Scientist: The target is a beta-lactamase-inhibitor-like, PepSY-like domain-containing protein from Chitinophagaceae, and the binder is a nanobody.

Target sequence: MKKVIAILTAAVIATSTYAFSPSGTFSPFDPNEKVLKAFNETFSTATEVRWEEFPKYFAVSFVSGGIRSKVNYDKEGNMISSLRYYNPQLLPLYILNKVSQENPKKKLFGVTEVTVGGNIAYYIKLEDNNCWYTVKVDGDGNTQTVEKYKKV

Starting nanobody: QVQLVESVGGLVQPGDSLRLSCAASGPDFSIYVIAWFRQVPGKEREFVSHINVFDITDYADSVEGRFTISRDSAKRTVYLQMNTLAPEDTAAYYCAATLNWLYGEYVPEDFASWGQGTLVTVSS

This is the structural model for those sequences.
Amino acid sequence: MKKVIAILTAAVIATSTYAFSPSGTFSPFDPNEKVLKAFNETFSTATEVRWEEFPKYFAVSFVSGGIRSKVNYDKEGNMISSLRYYNPQLLPLYILNKVSQENPKKKLFGVTEVTVGGNIAYYIKLEDNNCWYTVKVDGDGNTQTVEKYKKV
Amino acid sequence: QVQLVESVGGLVQPGDSLRLSCAASGPDFSIYVIAWFRQVPGKEREFVSHINVFDITDYADSVEGRFTISRDSAKRTVYLQMNTLAPEDTAAYYCAATLNWLYGEYVPEDFASWGQGTLVTVSS
Repeated sequence: MKKVIAILTAAVIATSTYAFSPSGTFSPFDPNEKVLKAFNETFSTATEVRWEEFPKYFAVSFVSGGIRSKVNYDKEGNMISSLRYYNPQLLPLYILNKVSQENPKKKLFGVTEVTVGGNIAYYIKLEDNNCWYTVKVDGDGNTQTVEKYKKV
Repeated sequence: QVQLVESVGGLVQPGDSLRLSCAASGPDFSIYVIAWFRQVPGKEREFVSHINVFDITDYADSVEGRFTISRDSAKRTVYLQMNTLAPEDTAAYYCAATLNWLYGEYVPEDFASWGQGTLVTVSS
């Protein structure tokens, strides 16, 4: 159902932005100057910016170019990892085509893109009448169904 | 929203093996970092091992070569295979989950979601 799809998408976004840590700290202002400079130079048009401080890094959640994003910076301003949520139409076209052809009776409805250092993966959300699926595509383009849930 | 449940631990003899599991409920299991920590009474929780979104693993020096972490995404479960157990491995073992992907060792403060813990006792 359309409401179920929207709820599932929102749940994924809410889960990814909910950094509940007993020791996570609220950033009273901004991160340190190095991190703030690195962020502003790369994401100058970001909106909805929210910082969290952790012992060895800062996490920032934001919207840029219509894409909901999260980035972790070490305290020297180097990007450690990133998370982006977007519609399948923004996938590299080869990946979109391959996943669609391998899943002809399923609808693609969401993408979670993950990077850690130099490694990237795409987690693509698919559904049919009975189930939700997650297909992982690694940096080499290899696909694997990694999650399957029955619909309620 | 993520719930984590550890398997039952146990009482074992030195040199024995034991396999712990951590089952996660909810969607998106495959993108979490899952880590194991352990705690001896009177001490802080210490890092044991983690597995990240790319199935890249890391281990504390004290367990490297003896413990192996792995993930079964179809079962939404992470395993800790503990071999060659010694009395110093006696602790409460906790699994934890985060969407904050890092290189290197994690500390307890990096994690928002925790299991209830399970006791592993290696007799002396």

Where does it sit?

Colleague: Mainly on the target's strands, where Tyr57, Tyr123 and a hydrophobic patch around Val114 and Val116 lie among charged residues. Numbering is sequential along each chain, not an antibody scheme. All structures and binding outcomes here are computed, and none has been measured.

Scientist: What do the replacements D28Y in CDR1 and F111L in CDR3 do?

Colleague: Asp28 forms a salt bridge with target Lys125 and a backbone hydrogen bond to Glu147, despite their like charges. Phe111 has no steady contact. The pair is predicted to weaken binding greatly. No reliable pose emerges; losing the salt bridge may contribute.

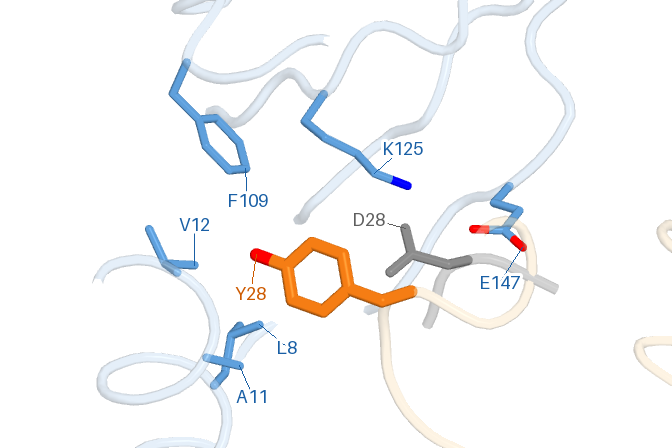
D28Y near target Lys125 and Glu147, with the old side chain gray, the new one orange and target residues blue. The close-ups each come from a single predicted structure, whose polar contacts are dashed; the description keeps to bonds found in a majority of the models.

Scientist: And S30G with N100V?

Colleague: In CDR1, Ser30 hydrogen-bonds to target Glu147 and rests against Tyr123 and Val146. In CDR3, Asn100 hydrogen-bonds to target Tyr57 and Lys70. Predicted binding weakens sharply, and the model cannot place the binder confidently. Neither new residue offers side-chain hydrogen bonds, a plausible cause.

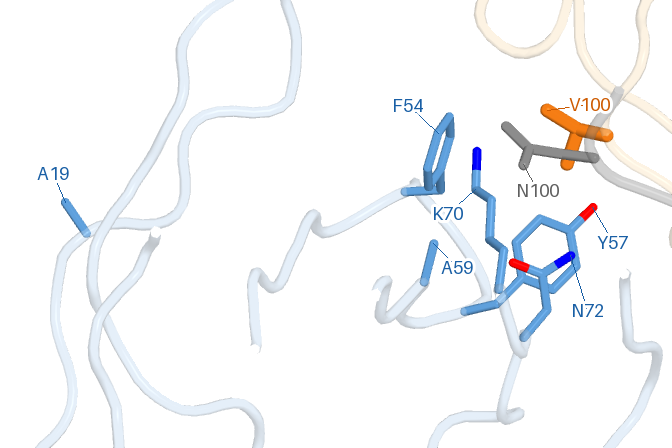
N100V with target Tyr57, Lys70 and Asn72.

Scientist: How does a candidate with G26T and L102I fare?

Colleague: Gly26 in CDR1 makes a backbone hydrogen bond to target Tyr149, and Leu102 in CDR3 lies against target Tyr57 and Ile80. This candidate is predicted to strengthen binding and becomes the running best. Thr26 only grazes Tyr149, Ile102 keeps Tyr57, and some contacts elsewhere disappear, so contacts don't explain the gain. Beta-branched side chains might steady the loops, but neither replacement can be credited alone.

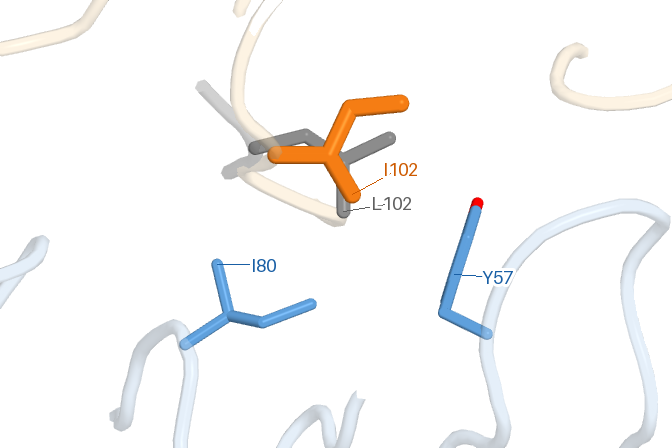
L102I beside target Tyr57 and Ile80.

Scientist: Building on that, what about I102D and E105I in CDR3?

Colleague: Ile102 leans on target Tyr57, while Glu105 just brushes target Lys56. Together they are predicted to weaken binding severely, leaving no dependable pose. Putting a charge against a hydrophobic surface could be costly, though losing the acid near Lys56 may also matter.

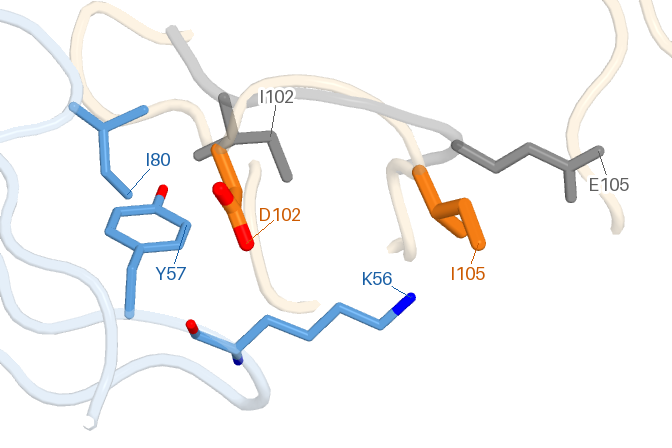
I102D and E105I with target Lys56, Tyr57 and Ile80.

Scientist: Suppose W101F comes with I102P.

Colleague: Trp101 in CDR3 covers target Leu83, Val114 and Val116, and its backbone hydrogen-bonds to Ser81. Ile102 meets Tyr57. The prediction is much weaker binding. Both new residues keep those contacts, although binder Phe54 loses target Val114. Proline may distort the loop, but its effect isn't isolated.

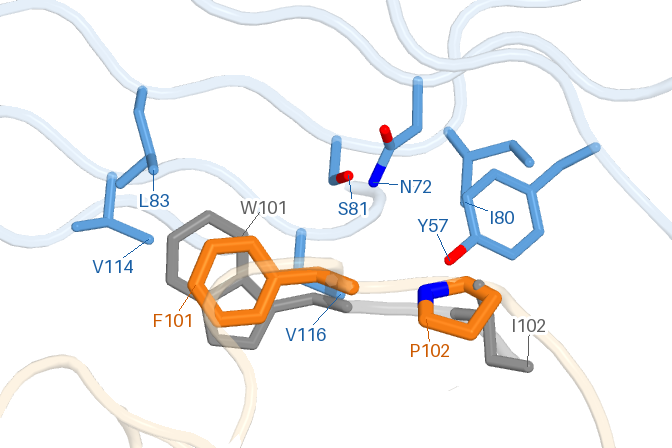
W101F and I102P with target Tyr57, Ser81, Leu83, Val114 and Val116.

Scientist: What does F54Y do in CDR2?

Colleague: The binder's Phe54 nestles against target Val114, Val116, Asn119, Ile120 and Ala121. Adding a hydroxyl is predicted to weaken binding greatly. Tyr54 keeps most of the packing and hydrogen-bonds to the backbone of Val114 and Asn119. Those bonds may not repay the cost of taking a hydroxyl out of water and fitting it into a snug site.

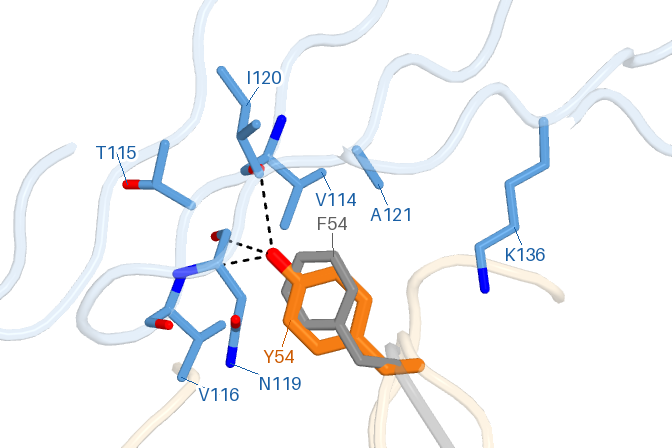
F54Y among target Val114, Val116, Asn119, Ile120 and Ala121.

Scientist: And D28R with L99M?

Colleague: Asp28 pairs with target Lys125, and Leu99 in CDR3 lightly touches target Lys70, Asn72 and Tyr85. Binding is predicted to weaken, though less drastically. Arg28 hydrogen-bonds and packs with target Tyr85 instead, while Met99 skims Leu83 and Tyr85. Reversing the charge removes the salt bridge, a likely contributor.

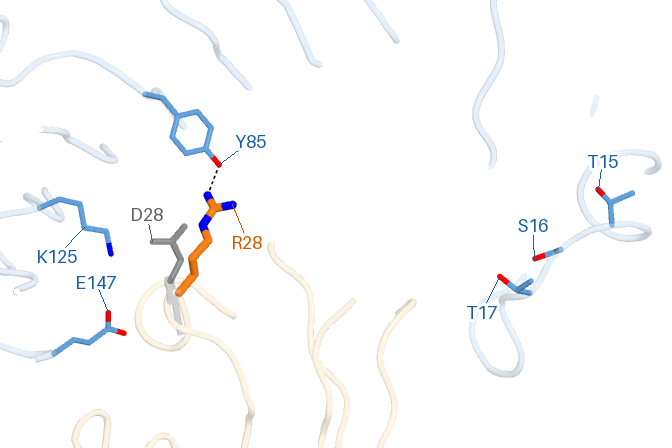
D28R with target Tyr85, Lys125 and Glu147.

Scientist: What about Y32H in CDR1?

Colleague: Tyr32 has no lasting contact with the target. Predicted binding is essentially unchanged, and the running best stays. His32 makes no steady contact either, which probably explains the indifference.

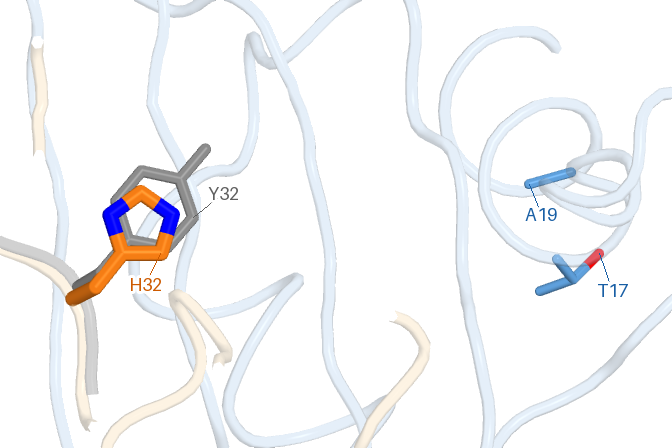
Y32H with target Thr17 and Ala19.

Scientist: Then Y32P together with F54L?

Colleague: Tyr32 is free of steady contacts, while binder Phe54 fills the target patch around Val116 and Ala121. A large weakening of binding is predicted, with no trustworthy pose. Proline could bend CDR1, or leucine could fill the patch poorly.

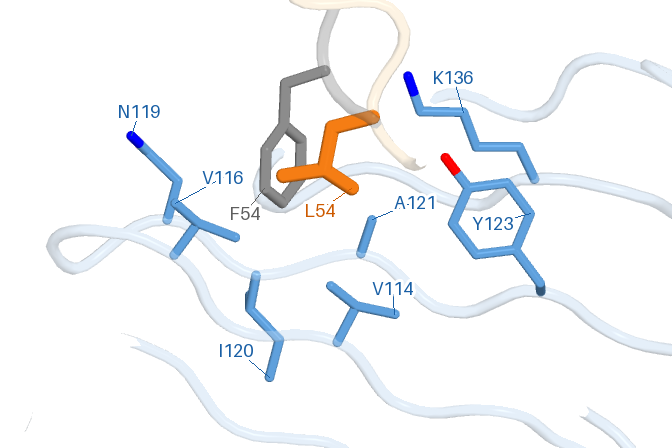
F54L with target Val114, Val116, Asn119 and Ala121.

Scientist: What happens with W101N?

Colleague: Trp101 spans target Leu83, Val114 and Val116, with its backbone bonded to Ser81. Asparagine is predicted to strengthen binding, giving a new running best. It keeps the Ser81 bond and the Val116 contact, and binder Asn100 regains a hydrogen bond to target Tyr57, though some packing is lost elsewhere. Perhaps the smaller side chain lets CDR3 settle more comfortably; the large ring appears dispensable.

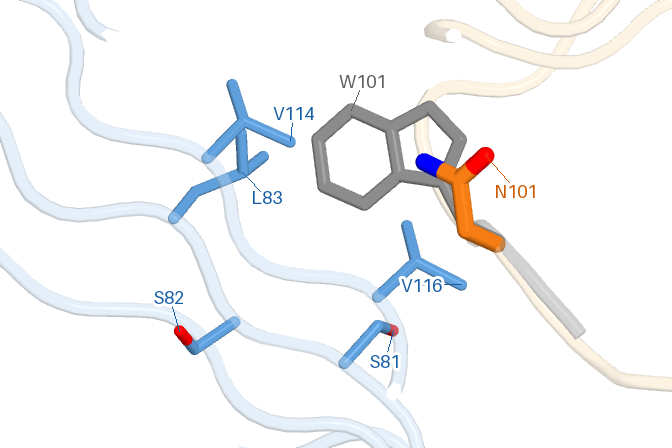
W101N with target Ser81, Leu83, Val114 and Val116.

Scientist: With Asn101 carried forward, what does P27D do in CDR1?

Colleague: Pro27 sits against target Tyr149 and hydrogen-bonds to it through the backbone. Modelled binding weakens greatly. The binder takes a different pose, and Asp27 has no steady contact. Proline probably provides both a nonpolar surface and a loop shape that aspartate cannot.

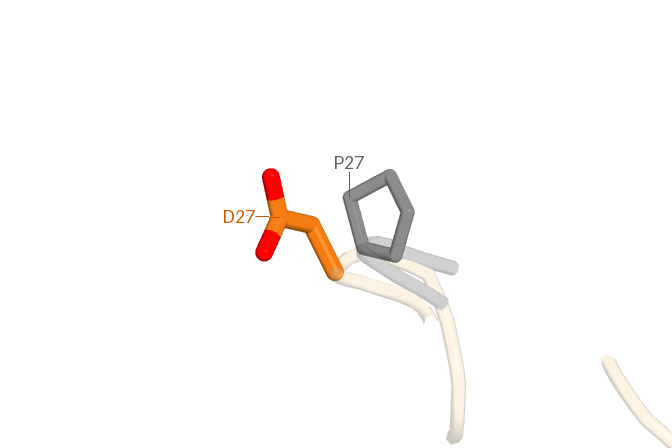
P27D with the earlier binder superimposed and no target residue close enough to draw.

Scientist: And I31Y, in the same loop?

Colleague: Ile31 fits against target Val114 and Tyr123. Tyrosine is predicted to weaken binding substantially. It keeps those contacts and adds packing and a hydrogen bond with target Thr112, so contacts don't explain the loss. The larger ring may crowd the interface.

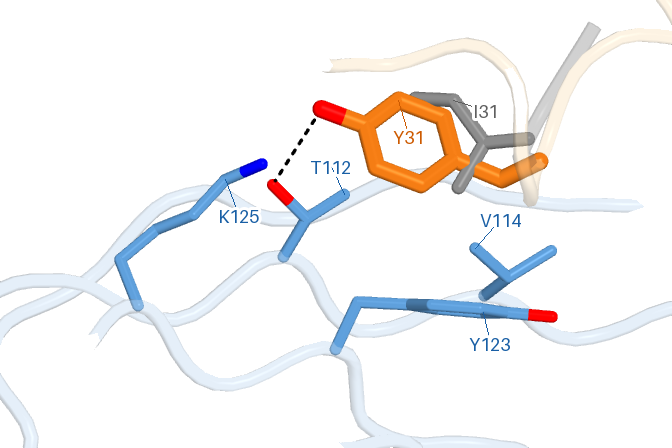
I31Y with target Thr112, Val114 and Tyr123.

Scientist: How does F54I fare?

Colleague: Binder Phe54 now touches target Val116, Asn119, Ile120 and Ala121. Much weaker binding is predicted. Ile54 loses Ile120 and Ala121, although binder Tyr103 gains contacts at target Val116 and Gly117. With the tyrosine result, this suggests the patch prefers a flat, wholly nonpolar ring.

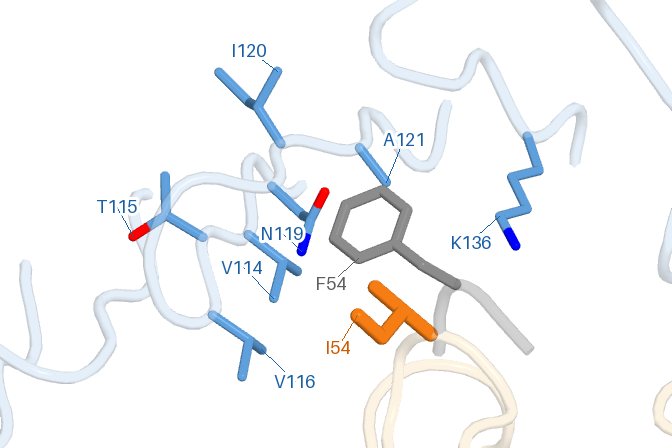
F54I with target Val116, Asn119, Ile120 and Ala121.

Scientist: What about its neighbor, with V53R?

Colleague: Val53 rests on target Val114 and Tyr123. This replacement is predicted to weaken binding heavily. Arg53 packs against Leu83 and Val114 and makes a backbone hydrogen bond to Tyr123, but finds no salt bridge. An unpaired charge on a hydrophobic surface is the likely penalty.

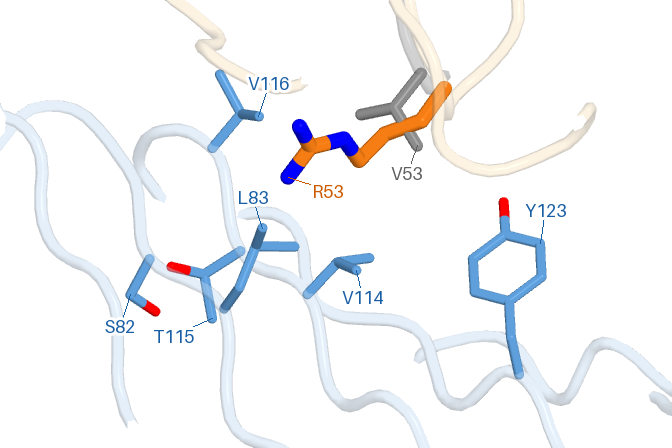
V53R with target Leu83, Val114 and Tyr123.

Scientist: And N100Y?

Colleague: Asn100 hydrogen-bonds to target Tyr57 and Lys70 and lies against Tyr57 and Asn72. Predicted binding is far weaker. Tyr100 keeps the packing but loses the hydrogen bonds, and binder Tyr103 shifts from target Ile80 toward Val116 and Asn119. The compact amide seems to suit these polar partners better than a bulky ring.

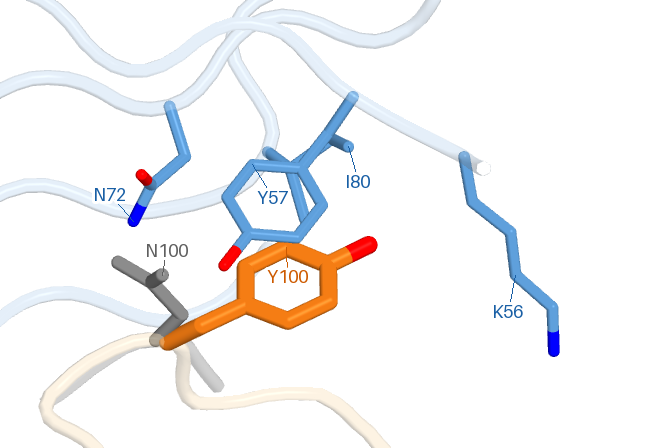
N100Y, with the earlier binder superimposed, near target Tyr57, Asn72 and Ile80.

Scientist: What about F54M with N100K?

Colleague: Binder Phe54 occupies the target's Val116 patch, and Asn100 bonds to target Tyr57 and Lys70. The combination is predicted to weaken binding greatly. Met54 keeps the same neighbors, while Lys100 trades the hydrogen bonds for a salt bridge with target Glu52 and packs on the target's Phe54 and Tyr57. Losing the ring or the amide could be responsible, or both.

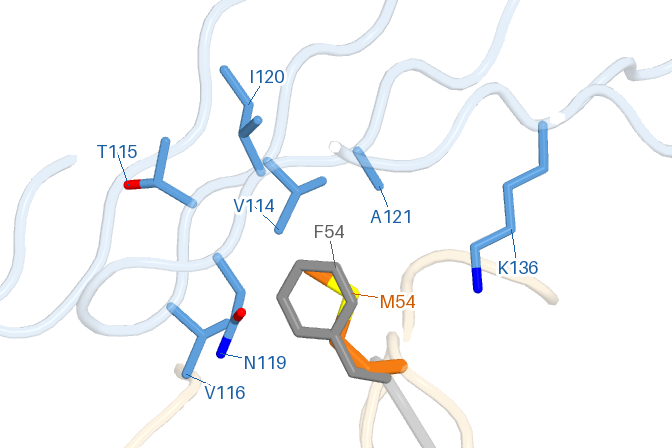
F54M with target Val116, Asn119, Ile120 and Ala121.

Scientist: Which design is best overall?

Colleague: The one carrying G26T, W101N and L102I. It is predicted to bind far more strongly than the start, with a confidently modelled interface.

Its sequence: QVQLVESVGGLVQPGDSLRLSCAASTPDFSIYVIAWFRQVPGKEREFVSHINVFDITDYADSVEGRFTISRDSAKRTVYLQMNTLAPEDTAAYYCAATLNNIYGEYVPEDFASWGQGTLVTVSS

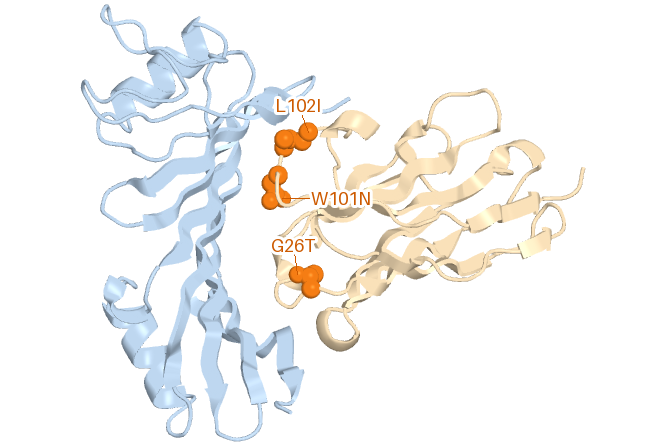
The final complex, with the target pale blue, the binder pale orange and side chains that differ from the start as orange spheres.

Scientist: So what does this target want from a binder?

Colleague: The predictions favor phenylalanine at binder position 54 against target Val116, Asn119, Ile120 and Ala121, with compact hydrophobic Ile31 and Val53 on target Val114 and Tyr123. In CDR1, they favor Pro27 against target Tyr149. Asp28 facing target Lys125 and Ser30 facing Glu147 also look worth keeping, though neither changes alone here.

In CDR3, they favor Asn100 bonding to target Tyr57 and Lys70, asparagine over tryptophan at 101 with its backbone bonded to target Ser81, and Ile102 against target Tyr57 and Ile80, introduced alongside Thr26. Position 32 tolerates histidine. Avoid charges on the hydrophobic surfaces, bulky rings at 31 or 100, and a hydroxyl on the ring at 54. Extra contacts alone do not mean stronger predicted binding.